The target is the ubiquitin-like domain of mouse transmembrane and ubiquitin-like domain-containing protein 2.

Target sequence: INVRLKFLNDTEELAVARPEDTVGTLKSKYFPGQESQMKLIYQGRLLQDPARTLSSLNITNNCVIHCHRSPPGA

Starting antibody Fv, numbered sequentially along each chain: VH: EVQLVQSGAEVKKPGSSVKVSCKASGGTSDDYSISWVRQAPGQGLEWMGVIDMKKGTANYAQKFQGRVTITADESTSTAYMELSSLRSEDTAVYYCARSHEDSTMLLSWGQGTLVTVSS VL: NFMLTQPHSVSESPGKTVTISCTRSSGSIGDYIVQWYQQRPGSAPTTVIYENDGGPSGVPDRFSGSIDSSSNSASLTISGLKTEDEADYYCQSSEDGVSNVVFGGGTKLTVL

In silico complex, binder last:
């Protein structure tokens, strides 16, 4: 499935994933080295459990996932 | 970068309706939402509803369901909020705010429109 | 439905650090993003974004946010306080979807 990764600066990246991929797998593929800093939001909910599959979250083709980078502290 | 310009202040009588406009400019995406938030004098912020500018789909806070209508004209990048059956407690500054599609994070705010409801 | 509770006011001296809390009445605050808005007297709110990309809003690094799951609360921390930080601050959270948005009651920050 195609997932639209939307950033606060209004840019977008297309992610190609399988429904059985996990949130953790998606983060490792598209945000390597930044996994702990990248917050993913789907339909208002923060995707906190890296073991959840995209299918278990009802994430389907062409869904938008909002991507927010956590502030680095001060 | 995104600017939201709202229509001017209004004075209304109880029982009437008001329609406030919010024109967006300067953005890079045509997939965005406009929320409406009001603030009574000396009070906090109160969310009223949101419209997806491209799809035209509106969602309303339960408190305003049946009295508020939010519409969009994508060709002019303008959202409208109409509040009917006005009462004195509807006196407030009404703000529009922009978010990304399917998001509730408000990124840019309009200047506000004072609506005064008095007899 | 849920509520967000903020202290009515906080005050602190220039150069010091202040923390504004935002406690969620039901549901886990950590399951949803929490946003903060600043409103100076007589002005429209502006968004305080606490990401590291330095976006167009120009929010200084001295603004930061955090979550405390044990108290089910979020906090906005402002270090190196300046007189220009004197404003009302509102937290915002939601439930699933885009139709149930709630603001906190607001906190007046006084910088003395």
């Amino acid at each position: 499935i195609n997932v639209r990764l939307k950033f606060l600066n209004d840019t977008e990246e297309l992610a190609v994933a399988r429904p059985e991929d996990t949130v953790g797998t998606l983060k490792s593929k598209y945000f390597p080295g930044q996994e702990s800093q990248m917050k993913l939001i789907y339909q208002g909910r923060l995707l906190q459990d890296p073991a959840r599959t995209l299918s278990s979250l009802n994430i389907t083709n062409n869904c938008v996932i909002h991507c927010h980078r956590s502030p680095p502290g001060a | 970068e995104v600017q939201l310009v709202q229509s001017g202040a209004e004075v209304k009588k109880p029982g009437s309706s008001v329609k406030v406009s919010c024109k967006a400019s300067g953005g890079t995406s045509d997939d965005y939402s406009i929320s409406w938030v009001r603030q009574a004098p000396g009070q906090g912020l109160e969310w009223m509803g949101v419209i997806d500018m491209k799809k035209g789909t509106a969602n309303y806070a339960q408190k305003f369901q049946g009295r508020v209508t939010i519409t969009a004209d994508e060709s002019t990048s303008t959202a409208y909020m109409e509040l009917s059956s006005l009462r004195s407690e509807d006196t407030a500054v009404y703000y529009c705010a922009r978010s990304h599609e399917d998001s509730t994070m408000l990124l840019s705010w309009g200047q506000g429109t004072l609506v005064t409801v008095s007899s | 439905n849920f509520m967000l509770t903020q202290p009515h006011s906080v005050s602190e001296s220039p150069g010091k650090t202040v923390t504004i809390s935002c406690t969620r009445s039901s549901g886990s605050i950590g399951d949803y993003i929490v946003q903060w808005y600043q409103q100076r007297p007589g002005s429209a709110p502006t968004t305080v974004i606490y990401e590291n990309d330095g976006g167009p809003s120009g929010v200084p690094d001295r603004f930061s946010g955090s979550i405390d799951s044990s108290s089910n609360s979020a906090s906005l921390t402002i270090s190196g306080l300046k007189t220009e930080d004197e404003a009302d601050y509102y937290c915002q959270s939601s439930e699933d979807g885009v139709s149930n948005v709630v603001f906190g009651g607001g906190t007046k920050l006084t910088v003395l």

Every structure here is predicted, and every outcome is computed from those models rather than measured.

## Variant 1

Heavy-chain S29N comes with light-chain Y32D and G97Y. Ser29 grazes target Lys6 and Asp10, Tyr32 packs against and hydrogen-bonds to target Arg45, and Gly97 pairs its backbone with that of target Gln43.

The variant ranks worse than the start. It has no reliable predicted pose, so lost contacts with Arg45 or Gln43 are only possible explanations.

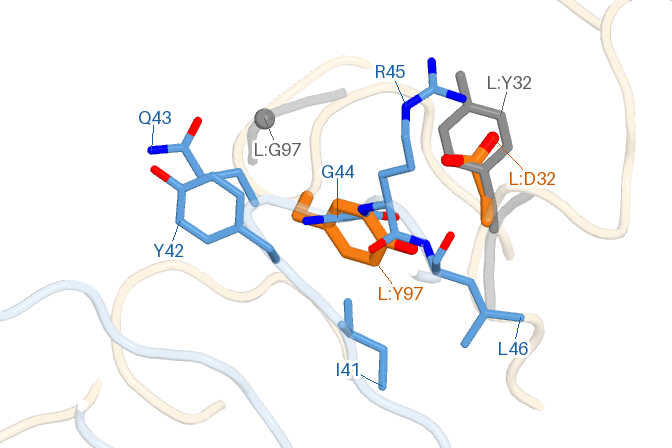
Light-chain G97Y and Y32D are overlaid on the earlier pose near target Gln43 and Arg45, with old side chains gray, new ones orange and target residues blue. Each close-up shows one of several predicted models, with close polar atoms joined by dashes; the text follows the consensus of the predictions, so the two can differ.

## Variant 2

Light-chain I33V shortens a side chain resting on target Ile41.

Computed binding holds about level. Valine touches target Ile41 and Leu46, so it apparently suits this hydrophobic patch too, although light-chain Asp31 loses its salt bridge to target Arg45.

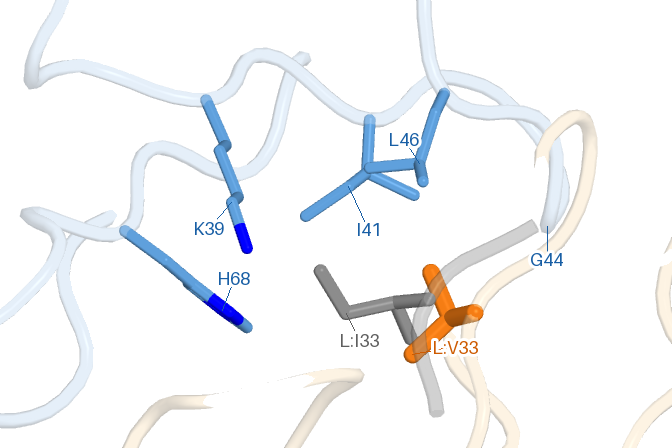
Light-chain I33V is shown with target Ile41 and Leu46.

## Variant 3

Heavy-chain D102R and S103R replace two partners of target His66: Asp102 makes a backbone hydrogen bond to it, and Ser103 lies against it.

The calculation disfavors the pair and cannot place the antibody confidently. Two bulky cations may fit poorly near a surface that includes target Lys6.

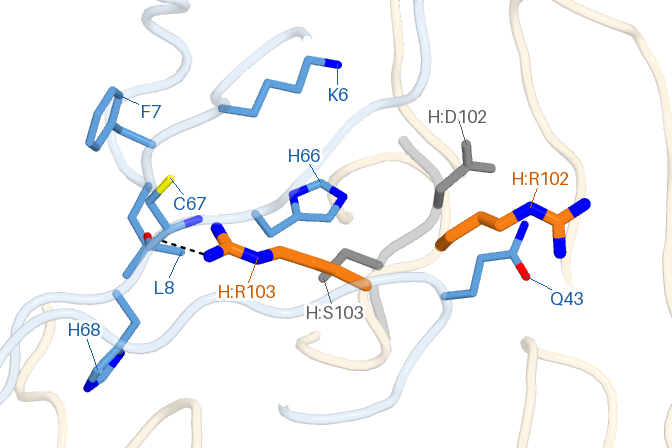
Heavy-chain D102R and S103R appear with target Lys6, Gln43 and His66.

## Variant 4

Heavy-chain H100Q alters CDR-H3, where histidine sits against target Lys6, Leu8, Asp10 and His66 and hydrogen-bonds to Asp10 and the Phe7 backbone.

This variant ranks far better and becomes the parent sequence. Glutamine keeps those hydrogen bonds and adds others to target His66 and the Leu8 backbone. Its flexible amide, both donor and acceptor, probably reaches partners that the rigid ring cannot.

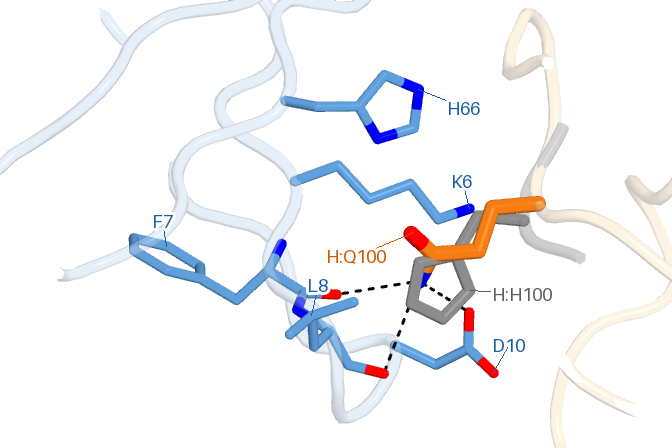
Heavy-chain H100Q is shown among target Lys6, Phe7, Leu8, Asp10 and His66.

## Variant 5

Heavy-chain E101V joins light-chain D31L and N52Y. Glu101 forms a salt bridge with target Arg4, lies near Glu12 and makes a backbone hydrogen bond to His66. Asp31 pairs with the target Leu46 backbone, while Asn52 has no consistent partner.

The ranking hardly moves. Both backbone bonds survive, Val101 meets target Val64, and Tyr52 meets target Pro71 and Pro72. This packing may offset losing the salt bridge and the bond from heavy-chain Gln100 to target Leu8.

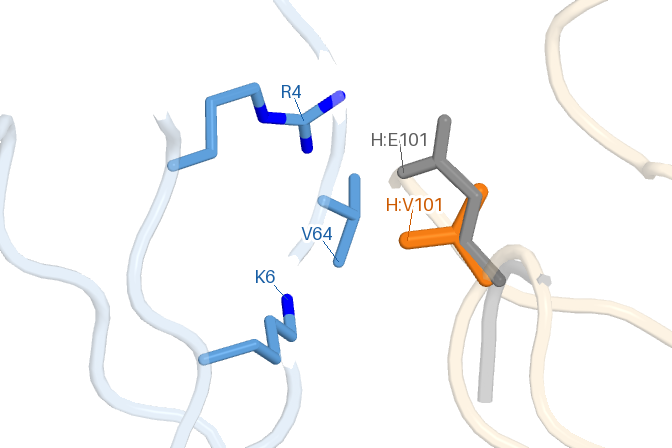
Heavy-chain E101V appears beside target Arg4, Lys6 and Val64.

## Variant 6

Light-chain I33R and Y50M change residues that lean on target Ile41 and Pro71, respectively.

Computed binding falls sharply. Arg33 only skims the Ile41 patch, Met50 finds no stable contact, and heavy-chain Gln100 loses its bond to target Leu8. A charge probably suits this hydrophobic patch badly, though removing the aromatic ring may also contribute.

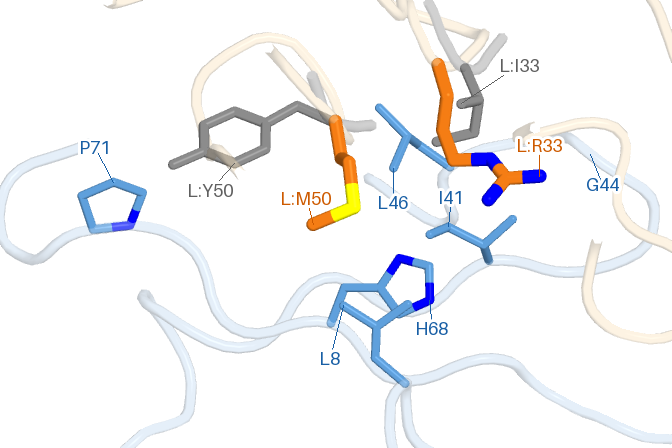
Light-chain I33R and Y50M are shown with target Ile41, Leu46, His68 and Pro71.

## Variant 7

Heavy-chain T28N and Q100V replace a threonine brushing target Asp10 and the glutamine bonded to target Phe7, Leu8, Asp10 and His66.

The pair underperforms badly in silico. Asn28 gains packing against target Asp10 and a bond to the Asn9 backbone, but Val100 merely rests on target His66. Valine's side chain cannot hydrogen-bond, making the lost network the likely cause.

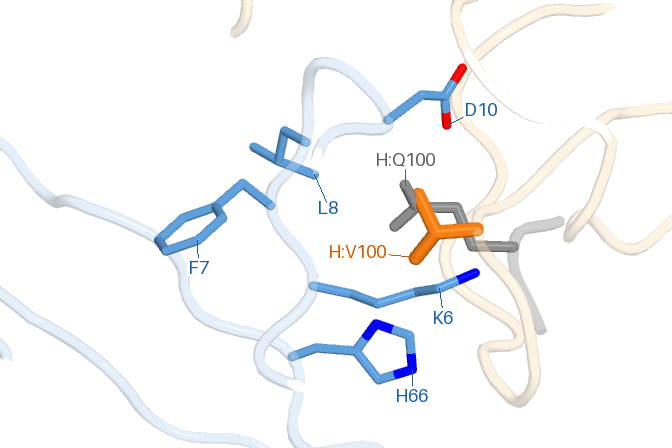
Heavy-chain Q100V appears with target Phe7, Leu8, Asp10 and His66.

## Variant 8

Light-chain G30H and G97L add side chains to glycines whose backbones bond to target Gln48 and Gln43, respectively.

Together they are expected to hurt. His30 adds a hydrogen bond to Gln48, whereas Leu97 loses the backbone pairing with Gln43. As in variant 1, a bulky residue at 97 may distort the loop, though neither variant isolates it.

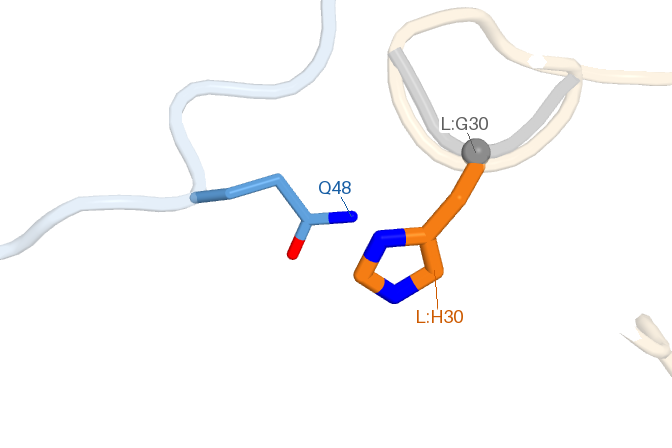
Light-chain G30H is shown beside target Gln48.

## Variant 9

Light-chain D96S and V101L replace a salt-bridge partner of target Arg45 and a valine without a regular contact.

The calculation shows no clear preference. Ser96 hydrogen-bonds to Arg45 and Leu101 stays unengaged, suggesting that the charge at 96 is dispensable.

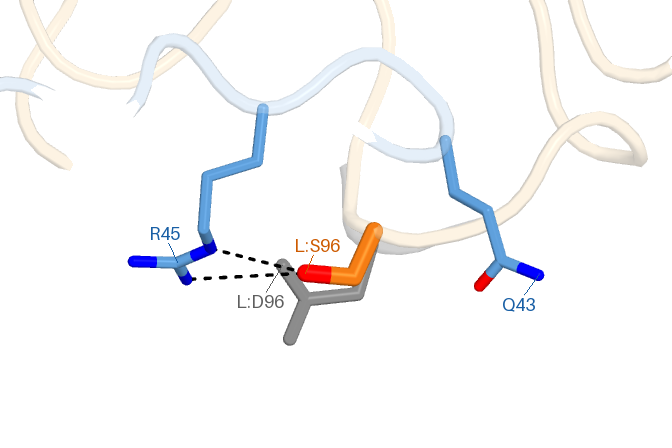
Light-chain D96S appears with target Gln43 and Arg45.

## Variant 10

Heavy-chain D31R accompanies light-chain I33V and G55R. Asp31 grazes target Arg4 and Lys6, Ile33 rests on target Ile41, and Gly55 has no lasting contact.

Computed binding goes up, and all three mutations enter the parent sequence. Val33 packs against target Ile41 and Gly44 and pairs with the Gly44 backbone, while light-chain Tyr50 gains target Leu8 and His68. Arg55 stays unengaged, Arg31 approaches the like-charged target Arg4, and heavy-chain Arg98 loses its salt bridge to target Asp10. Closer light-chain seating may outweigh these costs, but I33V alone was neutral, so no single mutation earns the credit.

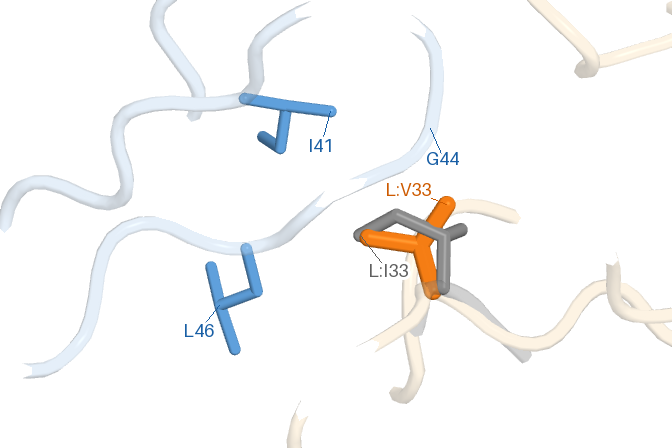
Light-chain I33V is shown against target Ile41, Gly44 and Leu46.

## Variant 11

Heavy-chain E101D is paired with light-chain G30S. Glu101 contacts target Arg4, Val64 and His66 and lies near Glu12, while the Gly30 backbone bonds to target Gln48.

The variant ranks alongside the parent sequence. Ser30 preserves the backbone bond. Asp101 adds a salt bridge to target Lys6 but loses Val64 and remains near Glu12, perhaps an even trade.

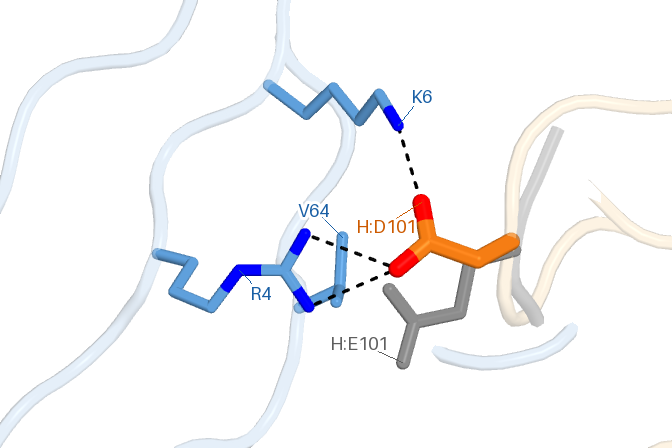
Heavy-chain E101D appears with target Arg4, Lys6 and Val64.

## Variant 12

Light-chain N52D puts a charge on a residue that only brushes target Lys39 and Leu46.

Predicted binding is essentially unchanged. Asp52 forms a salt bridge with Lys39, and light-chain Asp53 gains a bond to target His68. The cost of stripping water from the charges may cancel the benefit.

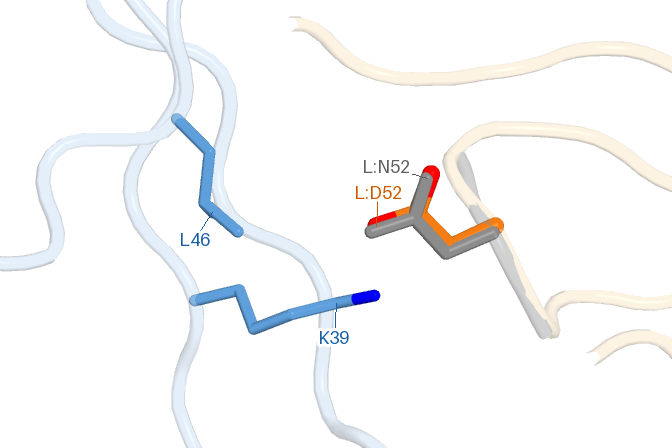
Light-chain N52D is shown near target Lys39 and Leu46.

## Variant 13

Heavy-chain M105L swaps a residue in marginal contact with target Leu8.

It outperforms the parent sequence in silico and is carried forward. Leucine touches Leu8 just as lightly, so its own contacts do not explain the gain. Light-chain Asp53 bonds to target His68, but that also happened in variant 12 without benefit.

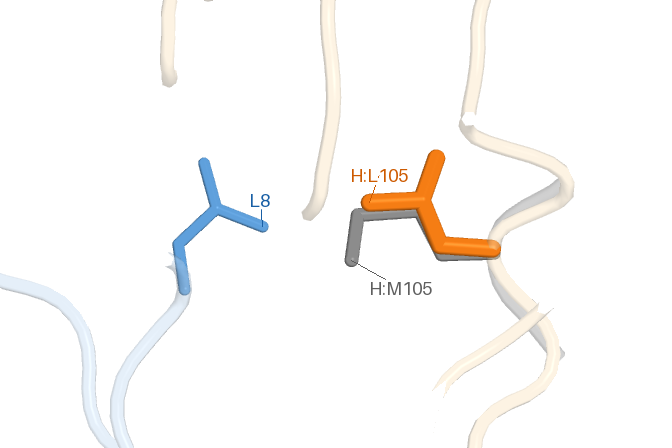
Heavy-chain M105L appears beside target Leu8.

## Variant 14

Light-chain E51D and D53E change the lengths of two acids. Glu51 packs against target Ile41 and His68 and hydrogen-bonds to the latter. Asp53 forms a salt bridge with target Lys39 and bonds to His68 and Ser70.

The pair is expected to make little difference. Asp51 keeps its contacts and adds a backbone bond to Lys39, while Glu53 retains the salt bridge but trades its hydrogen bonds for packing on target Lys39 and Pro71. Bonds to target Leu8 and Gln48 disappear elsewhere, so gains and losses plausibly balance.

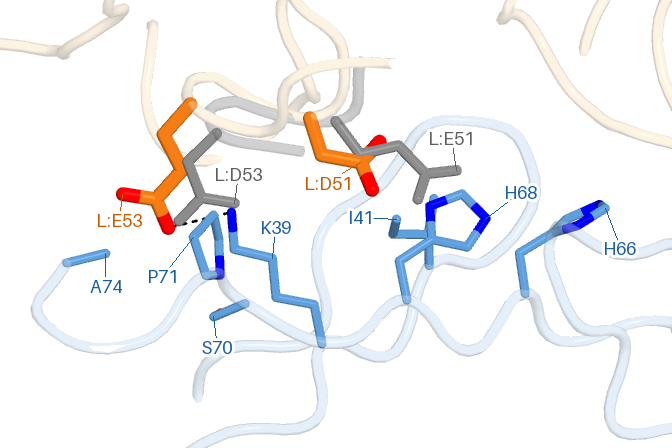
Light-chain E51D and D53E are shown with target Lys39, Ile41, His68, Ser70 and Pro71.

## Variant 15

Heavy-chain E101H comes with light-chain D96S. Glu101 still contacts target Arg4, Val64 and His66 near Glu12, whereas Asp96 now has no steady partner.

The calculation favors the pair, and both are kept. His101 retains only the backbone bond to His66, and Ser96 remains free. Heavy-chain Asp102 engages target Gln43 and light-chain Val33 reaches target Leu46, although light-chain Asp31 releases target Gln48. The like-charge pairings at target Glu12 and Arg4 both disappear. That relief may contribute, but variant 5 also removed the acid without a gain, so the surrounding adjustments probably matter.

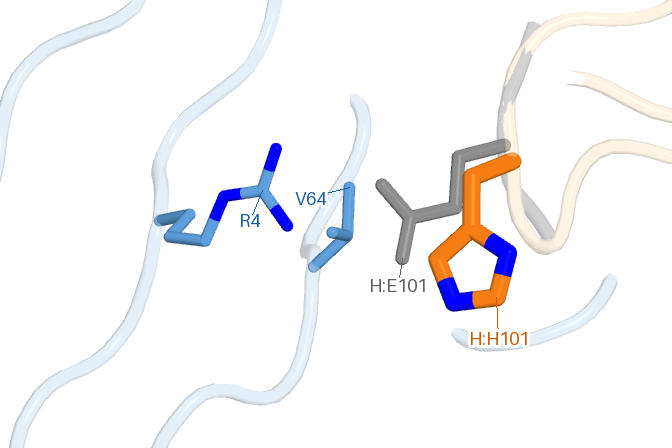
Heavy-chain E101H appears with target Arg4 and Val64.

## What the predictions favor

Variant 15 is the best overall and ranks far better than the start, with a confidently predicted interface. It carries heavy-chain D31R, H100Q, E101H and M105L, and light-chain I33V, G55R and D96S.

Final sequence: VH: EVQLVQSGAEVKKPGSSVKVSCKASGGTSDRYSISWVRQAPGQGLEWMGVIDMKKGTANYAQKFQGRVTITADESTSTAYMELSSLRSEDTAVYYCARSQHDSTLLLSWGQGTLVTVSS VL: NFMLTQPHSVSESPGKTVTISCTRSSGSIGDYVVQWYQQRPGSAPTTVIYENDGRPSGVPDRFSGSIDSSSNSASLTISGLKTEDEADYYCQSSESGVSNVVFGGGTKLTVL

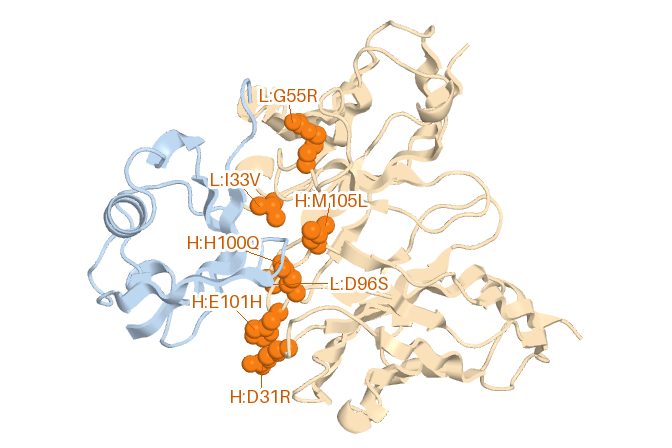
The final complex shows the target in pale blue and the binder in pale orange, with side chains that differ from the start as orange spheres.

The clearest preference is for glutamine at heavy-chain 100, hydrogen-bonding to target Phe7, Leu8, Asp10 and His66. Leucine is favored over methionine at heavy-chain 105. Heavy-chain 101 holds target His66 through its backbone and accepts varied side chains.

On the light chain, the predictions favor valine or isoleucine at 33 against target Ile41. The best model also keeps Tyr32 on target Arg45, Tyr50 on target Leu8 and His68, and acids at 51 and 53 facing target His68 and Lys39. Additional salt bridges bring little computed benefit.

The changes to avoid, all tested only in combinations, are valine at heavy-chain 100, arginines at heavy-chain 102 and 103 or light-chain 33, loss of either light-chain tyrosine, and bulky replacements for light-chain Gly97.